# Fitting a minibinder to an arginine-rich helical surface

How do you bind a surface where arginines surround a small patch of histidines and aliphatic side chains? The arginines invite carboxylates, while the patch offers nonpolar surface to bury, and a binder has to accommodate both. Our target is a hemerythrin-like domain-containing protein from Betaproteobacteria, possibly just one domain of it. Every structure and every effect on binding here is computed, a judgment from modelling the interface and not a measurement.

Target sequence: MKRTEALAGLSREHHGALVMAQRIAAGALSPADLGRRFDRELNPHFLAEERFLLPFLERAGAAALAERTRHEHDEMRRLAAAVEEGDADALASFGIALREHVRFEERELFVAVEALLKPESLRELGQCLTASS

Starting binder, 94 residues: SIERLKSKFKDTLDFMKVIYGNSAPDLDAKNQKLKSDLNNAKTLAEVEKVIKEAQEVAKEVRKAFPGKADDVDDLEDMLRILMYELEALEKANQ

In silico complex, binder last:
């Protein structure tokens, strides 16, 4: 199945996120490395989705998907903060949450975007995401 | 770039190794062949062929390690996302 161009950049970032989740599960990513990658890669990805993607879904009648996305982003922010404060269990929980979140976005959220947004809205979304990058 | 795509693909094949570990020499031989073919690939068409072969090996890993189905799901997602990136690069080269 082909990914719409508007989402291609976000989808490419999901590969690195899955690698990160698997390194956490293997005990191969330190809390400090997680903190750096969260601040530089994951949180900016979440913010772009929240600012530019989720409002289109809300206007298209998919507010429940937007709410789930925000909730999962906030849960991962909470876990990342706990890791920074030395909570070792939060690191493992973050890895699980991240892999499940990427699955949700690739298999459900992005599929819904592709099904629900009109071509004009997809083009506008793609412009917003490209400009913000 | 094709080199960035190949680098991500190498990470994906390293993860495949993590899934089957040290107890599957036949799968390891296939993974090493995938790594060699990837290293030698110079065109997007050649990389695409290796991705498709890796998708077939992932099915074998799933069959051999049913307790690792969640990990294989992630492996399959990684391979699908590599295919998305390859398709974007092909469009850029038209």
């Amino acid at each position: 199945m082909k990914r719409t161009e508007a989402l291609a950049g976000l989808s490419r970032e999901h590969h690195g996120a899955l690698v990160m989740a698997q390194r956490i599960a293997a005990g191969a990513l330190s809390p400090a490395d997680l903190g750096r990658r969260f601040d530089r890669e994951l949180n900016p990805h979440f913010l772009a989705e929240e600012r530019f993607l989720l409002p289109f879904l809300e206007r298209a009648g998919a507010a429940a998907l937007a709410e789930r996305t925000r909730h999962e982003h906030d849960e991962m922010r909470r876990l990342a903060a706990a890791v920074e404060e030395g909570d070792a269990d939060a690191l493992a929980s973050f890895g699980i949450a991240l892999r499940e979140h990427v699955r949700f976005e690739e298999r459900e959220l992005f599929v819904a975007v592709e099904a629900l947004l009109k071509p004009e809205s997809l083009r506008e979304l793609g412009q917003c995401l490209t400009a913000s990058s | 770039s094709i080199e960035r795509l190949k680098s991500k693909f190498k990470d994906t094949l390293d993860f495949m190794k993590v899934i089957y570990g040290n107890s599957a020499p036949d799968l390891d031989a296939k993974n090493q062949k995938l790594k060699s073919d990837l290293n030698n690939a110079k065109t997007l068409a050649e990389v695409e062929k290796v991705i498709k072969e890796a998708q077939e090996v992932a099915k074998e890993v799933r069959k051999a390690f049913p307790g690792k189905a969640d990990d294989v799901d992630d492996l399959e997602d990684m391979l699908r996302i590599l295919m998305y990136e390859l398709e974007a690069l092909e469009k850029a080269n038209q």

The binder presents helices 1 and 4. Its M78, I81 and L82 gather around target H15, while its D70, D71, D74 and D77 face target R99, R103 and R107. Each variant is built on the running best, initially this design, and compared with it.

## L82F

What happens when a leucine on helix 4 becomes an aromatic residue?

Prediction: Computed binding goes far down, so leucine stays. Both side chains rest against target H15, and elsewhere binder D70 loses its salt bridge to target R103. The ring may fit poorly, though the contacts hardly explain so large a drop.

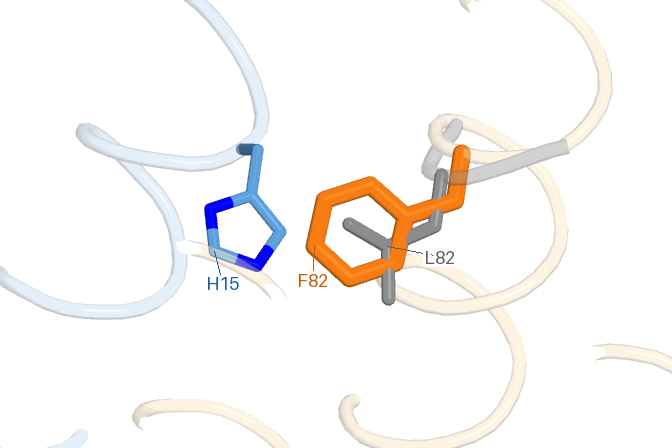
L82F beside target H15, with the old side chain gray, the new one orange and the target's residues blue. Only one of the repeated predictions is pictured each time, with dashes for its possible hydrogen bonds; the text goes by what most predictions agree on, which may be fewer bonds.

## Y84P/E87D

How does helix 4 respond to a proline and a shorter acid?

Prediction: The variant scores below the running best and is dropped. Binder Y84 lies against target R3, whereas proline only grazes target A8 and R12. Binder D87 gains a salt bridge to target K2. Proline lacks the amide hydrogen a helix uses, making it the likelier culprit, but the edits are not separated.

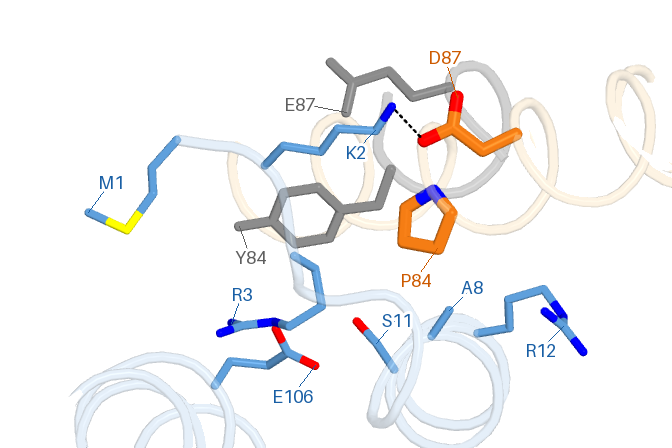
Y84P/E87D with target M1, K2, R3, A8, S11, R12 and E106.

## L82Y

What about tyrosine, a ring with a hydroxyl, at binder position 82?

Prediction: It comes out far behind, and leucine is retained. Where leucine meets target H15, tyrosine has no contacts to interpret, because the binder cannot be placed reliably. Together with phenylalanine, it suggests limited room for a ring.

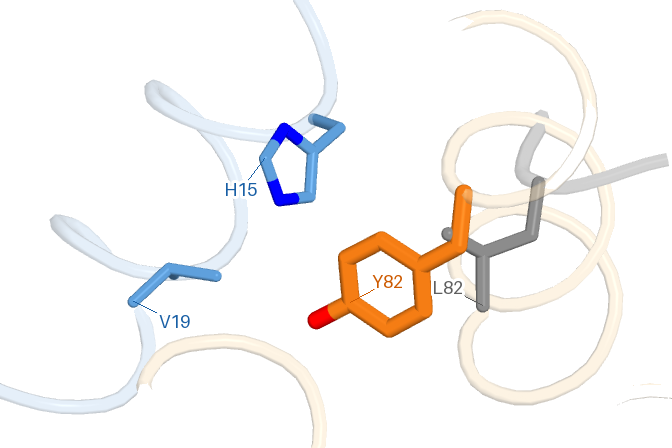
L82Y with target H15 and V19.

## K8S/M78H

Suppose we put serine on helix 1 and histidine on helix 4?

Prediction: The pair is predicted to destabilize the complex greatly and is discarded. In the running best, binder K8 touches target H15, and binder M78 spans target H15, L18 and V19. The variant's placement is too uncertain to say what replaces these contacts, and neither edit can be singled out.

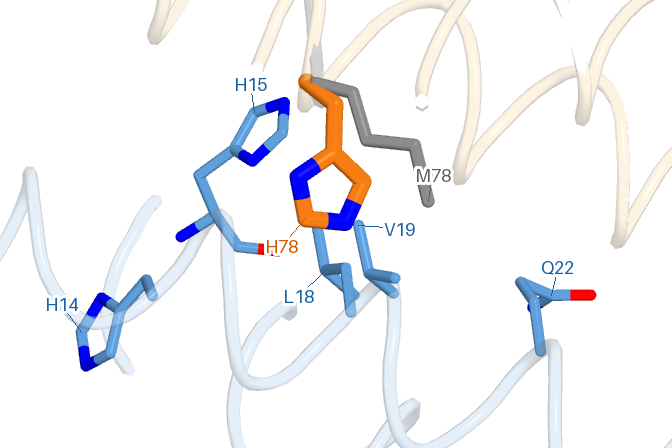
M78H, overlaid on the earlier design's pose, with target H14, H15, L18, V19 and Q22.

## F15Y

What does adding one hydroxyl to a helix 1 ring do?

Prediction: Computed binding goes down, so we keep binder F15. Either ring leans on target Q22, and the contacts leave the loss unexplained. Perhaps the hydroxyl gives up water without finding a partner.

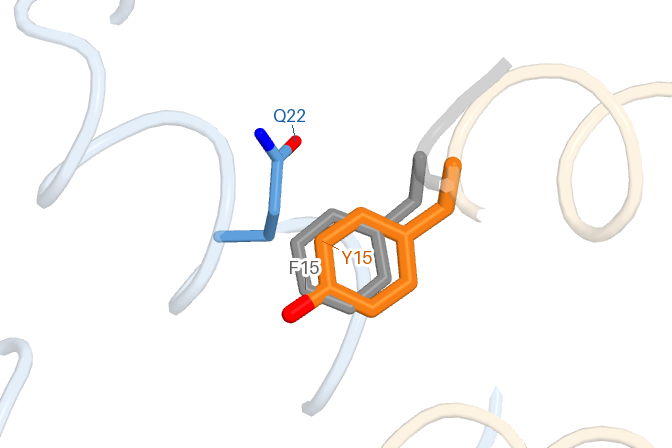
F15Y next to target Q22.

## D73Q/M78Q

How do glutamines fare in place of an acid and a methionine on helix 4?

Prediction: They come out behind and are not kept. Binder Q73 sits more closely against target R103 and R107 than the aspartate does, but carries no charge. Binder Q78 retains target H15 and L18 while losing V19. Either a weaker attraction to the arginines or a polar amide on the patch could be responsible.

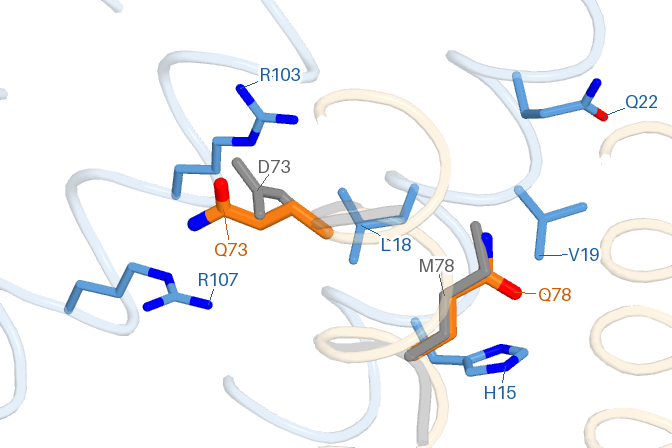
D73Q/M78Q among target H15, L18, V19, Q22, R103 and R107.

## D71K/D77E

What if one helix 4 acid reverses its charge and another grows longer?

Prediction: This variant scores below the running best, which stands. Binder K71 gives up the aspartate's salt bridge to target R99. Binder E77 still pairs with target R107 and reaches L18, but also approaches the target's acidic E106. Both edits plausibly worsen the charge match.

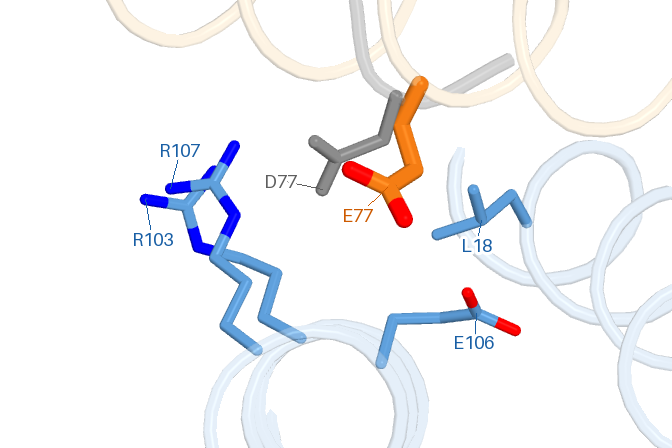
D77E with target L18, R103, E106 and R107.

## D74E/M78L

Do two conservative edits on helix 4 matter?

Prediction: Computed binding falls, and both are set aside. Binder D74 bridges target R99 and R103; glutamate keeps R99 and hydrogen-bonds to target Q22. Binder L78 no longer reaches target V19. New salt bridges form elsewhere, so added contacts evidently need not improve a prediction.

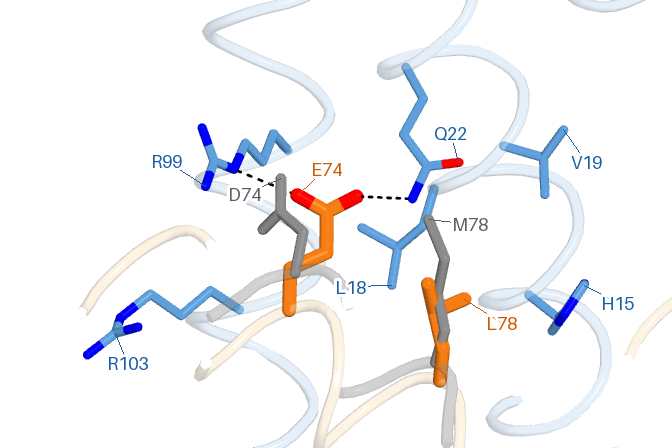
D74E/M78L with target H15, L18, V19, Q22, R99 and R103.

## A69S/E85D

What follows from adding a hydroxyl and shortening an acid on helix 4?

Prediction: Computed binding goes far up, and this becomes the running best. Binder E85 simply lies along target R12, whereas D85 also forms a salt bridge with it. Binder position 69 has no lasting target contact either way. On helix 1, binder K8 and F15 gain backbone hydrogen bonds with target H15 and Q22, respectively. The shorter acid may position its charge better, although serine could contribute indirectly.

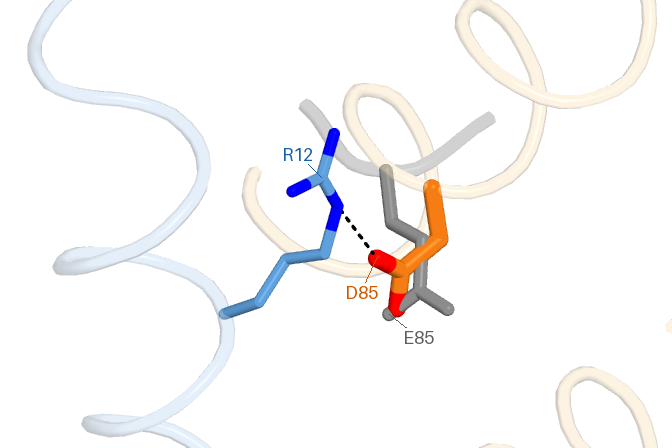
E85D beside target R12.

## I81N

Can an amide stand in for a similarly sized isoleucine on helix 4?

Prediction: The variant scores far below the running best and is dropped. Binder I81 nestles against target S11, R12 and H15, while asparagine offers just a hydrogen bond to the S11 backbone. That bond seems poor compensation for the lost nonpolar burial.

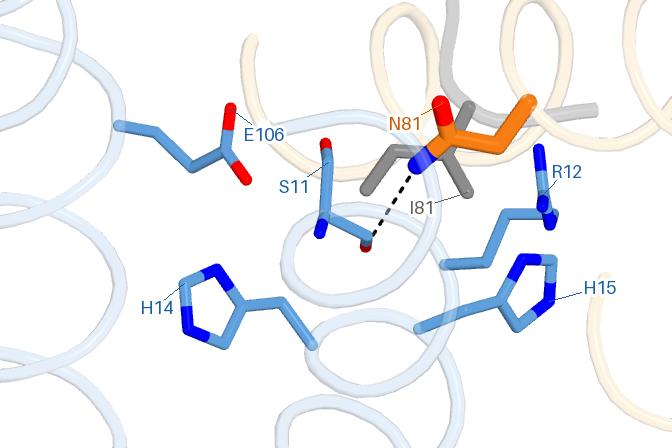
I81N with target S11, R12, H14, H15 and E106.

## L82S

What if binder position 82 becomes small and polar?

Prediction: Serine is predicted to destabilize the complex severely, so leucine remains. Leucine's contact with target H15 dwindles to a light brush. With both rings also faring badly, this position appears to favor a medium-sized aliphatic side chain.

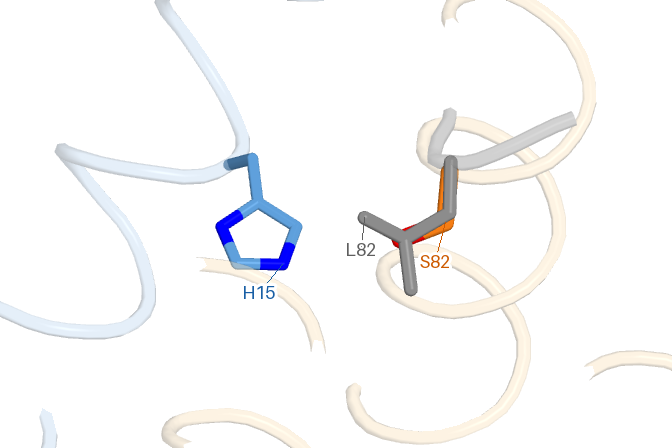
L82S next to target H15.

## D14E

Does an extra methylene in a helix 1 acid make a difference?

Prediction: It comes out ahead and joins the running best. Binder D14 only skims target Q22, and E14 has no persistent target contact. Binder D71 and D74 even lose their salt bridges to target R99. The contacts do not explain the gain; glutamate's greater helix propensity is one possibility.

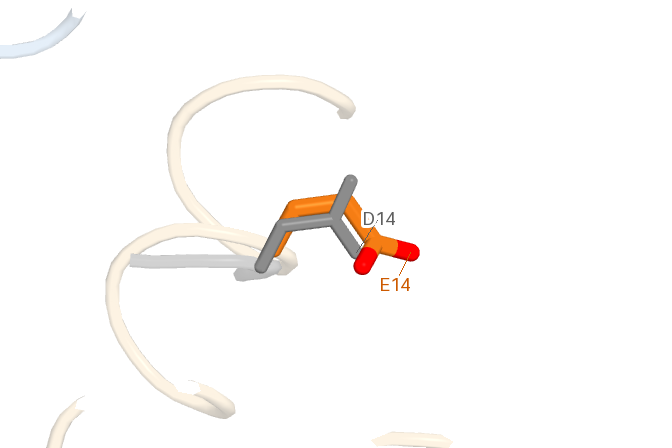
D14E, with no target residue near enough to be drawn.

## I81F

How does an aromatic ring fare at binder position 81?

Prediction: It is predicted to stabilize the complex and is carried forward. Like isoleucine in the running best, phenylalanine contacts target S11, H14 and H15, but it trades R12 for E106. Binder D71 and D74 regain their bridges to target R99. A broad nonpolar face may cover the histidine patch better.

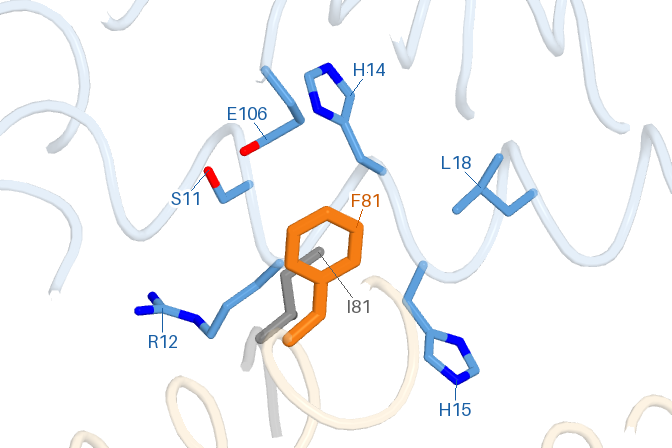
I81F among target S11, R12, H14, H15, L18 and E106.

## D74H

What happens when histidine replaces this helix 4 aspartate?

Prediction: Computed binding is about level, and binder D74 stays. Histidine gives up the salt bridges to target R99 and R103 but rests against both, and still against L18. Binder D70 picks up a bridge to target R103, which may compensate.

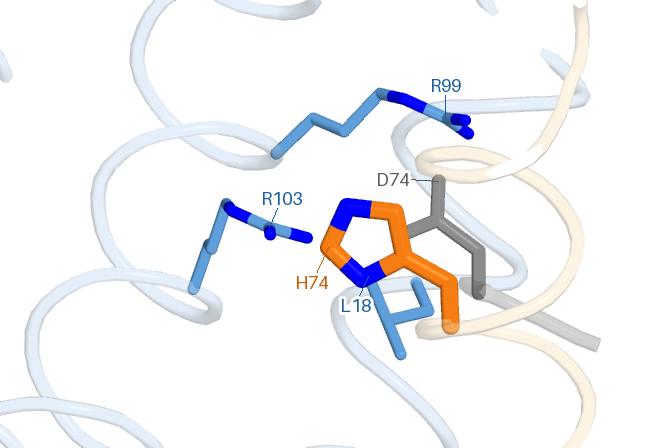
D74H with target L18, R99 and R103.

## D70A

And if a nearby helix 4 aspartate is trimmed to alanine?

Prediction: The variant scores about the same, leaving the running best unchanged. Binder D70 now engages target R99 through a backbone hydrogen bond. Alanine keeps that bond and adds another to target R103, so the carboxylate seems dispensable here.

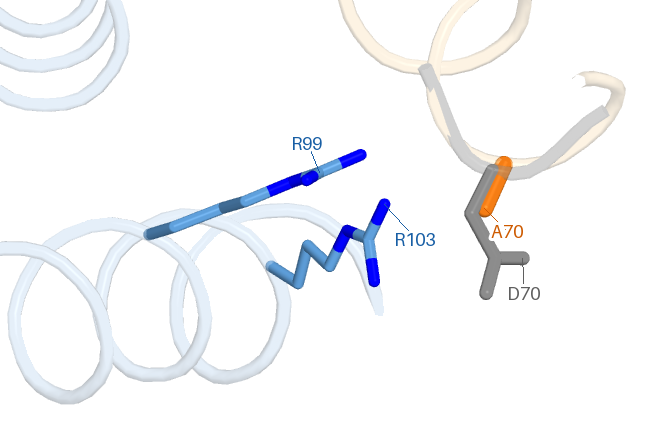
D70A beside target R99 and R103.

## K8S/M78T

How does serine on helix 1 do when paired with threonine on helix 4?

Prediction: The pair comes out roughly even and is not adopted. Binder S8 preserves the backbone hydrogen bond with target H15, and binder T78 touches target H15 and L18 but not V19. Binder F15 gains contacts with target L18, V19 and Q22, perhaps filling in. This casts suspicion on histidine in K8S/M78H, although the background has since changed.

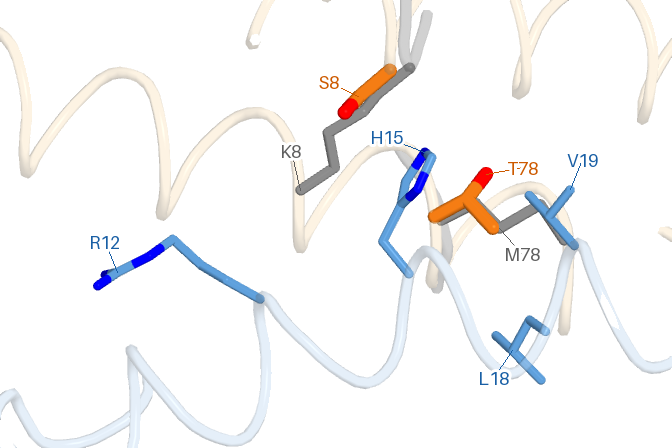
K8S/M78T with target R12, H15, L18 and V19.

## F81N

What does asparagine do at binder position 81 when it replaces the ring?

Prediction: Computed binding drops sharply, and phenylalanine stays. The ring's contacts with target S11, H14, H15 and E106 give way to a hydrogen bond to the S11 backbone. As with I81N, lost nonpolar coverage is the likely cost.

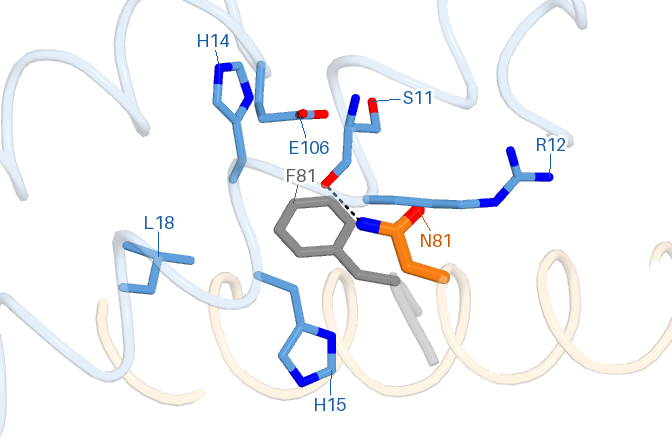
F81N with target S11, R12, H14, H15, L18 and E106.

## A69S/E85D/D14E/I81F in one design

The overall best carries these four edits and comes out far ahead of the start in the prediction, with a confidently modelled interface.

Final sequence: SIERLKSKFKDTLEFMKVIYGNSAPDLDAKNQKLKSDLNNAKTLAEVEKVIKEAQEVAKEVRKAFPGKSDDVDDLEDMLRFLMYDLEALEKANQ

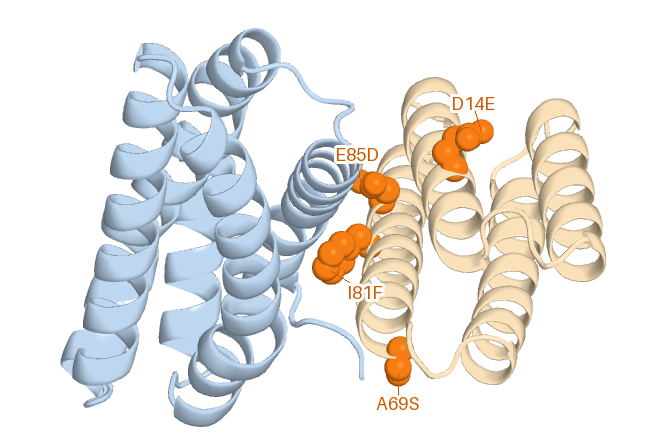
The whole final complex, with the target pale blue, the binder pale orange and the side chains that differ from the start as orange spheres.

So what does this target want from a binder? The predictions favor a nonpolar center on helix 4, set against target H15 and its neighbors. Binder position 81 does best with phenylalanine among the residues tried, while position 82 prefers leucine. Methionine suits binder position 78, though threonine is tolerated alongside K8S. On helix 1, they favor phenylalanine over tyrosine at position 15, against target Q22.

Around that center, the favored design meets arginines with acids: binder D85 with target R12, binder D71 and D74 with target R99, binder D77 with target R107, and binder D11 with target R23. The predicted gain with binder D85 is shared with A69S, and not every acid is essential, since binder positions 70 and 74 can each lose their charge with little computed effect.

The predictions argue most strongly against asparagine at binder position 81 and against serine or the aromatic residues tried at 82. On the weaker evidence of paired edits, they also discourage proline at 84, lysine at 71, and histidine or glutamine at 78.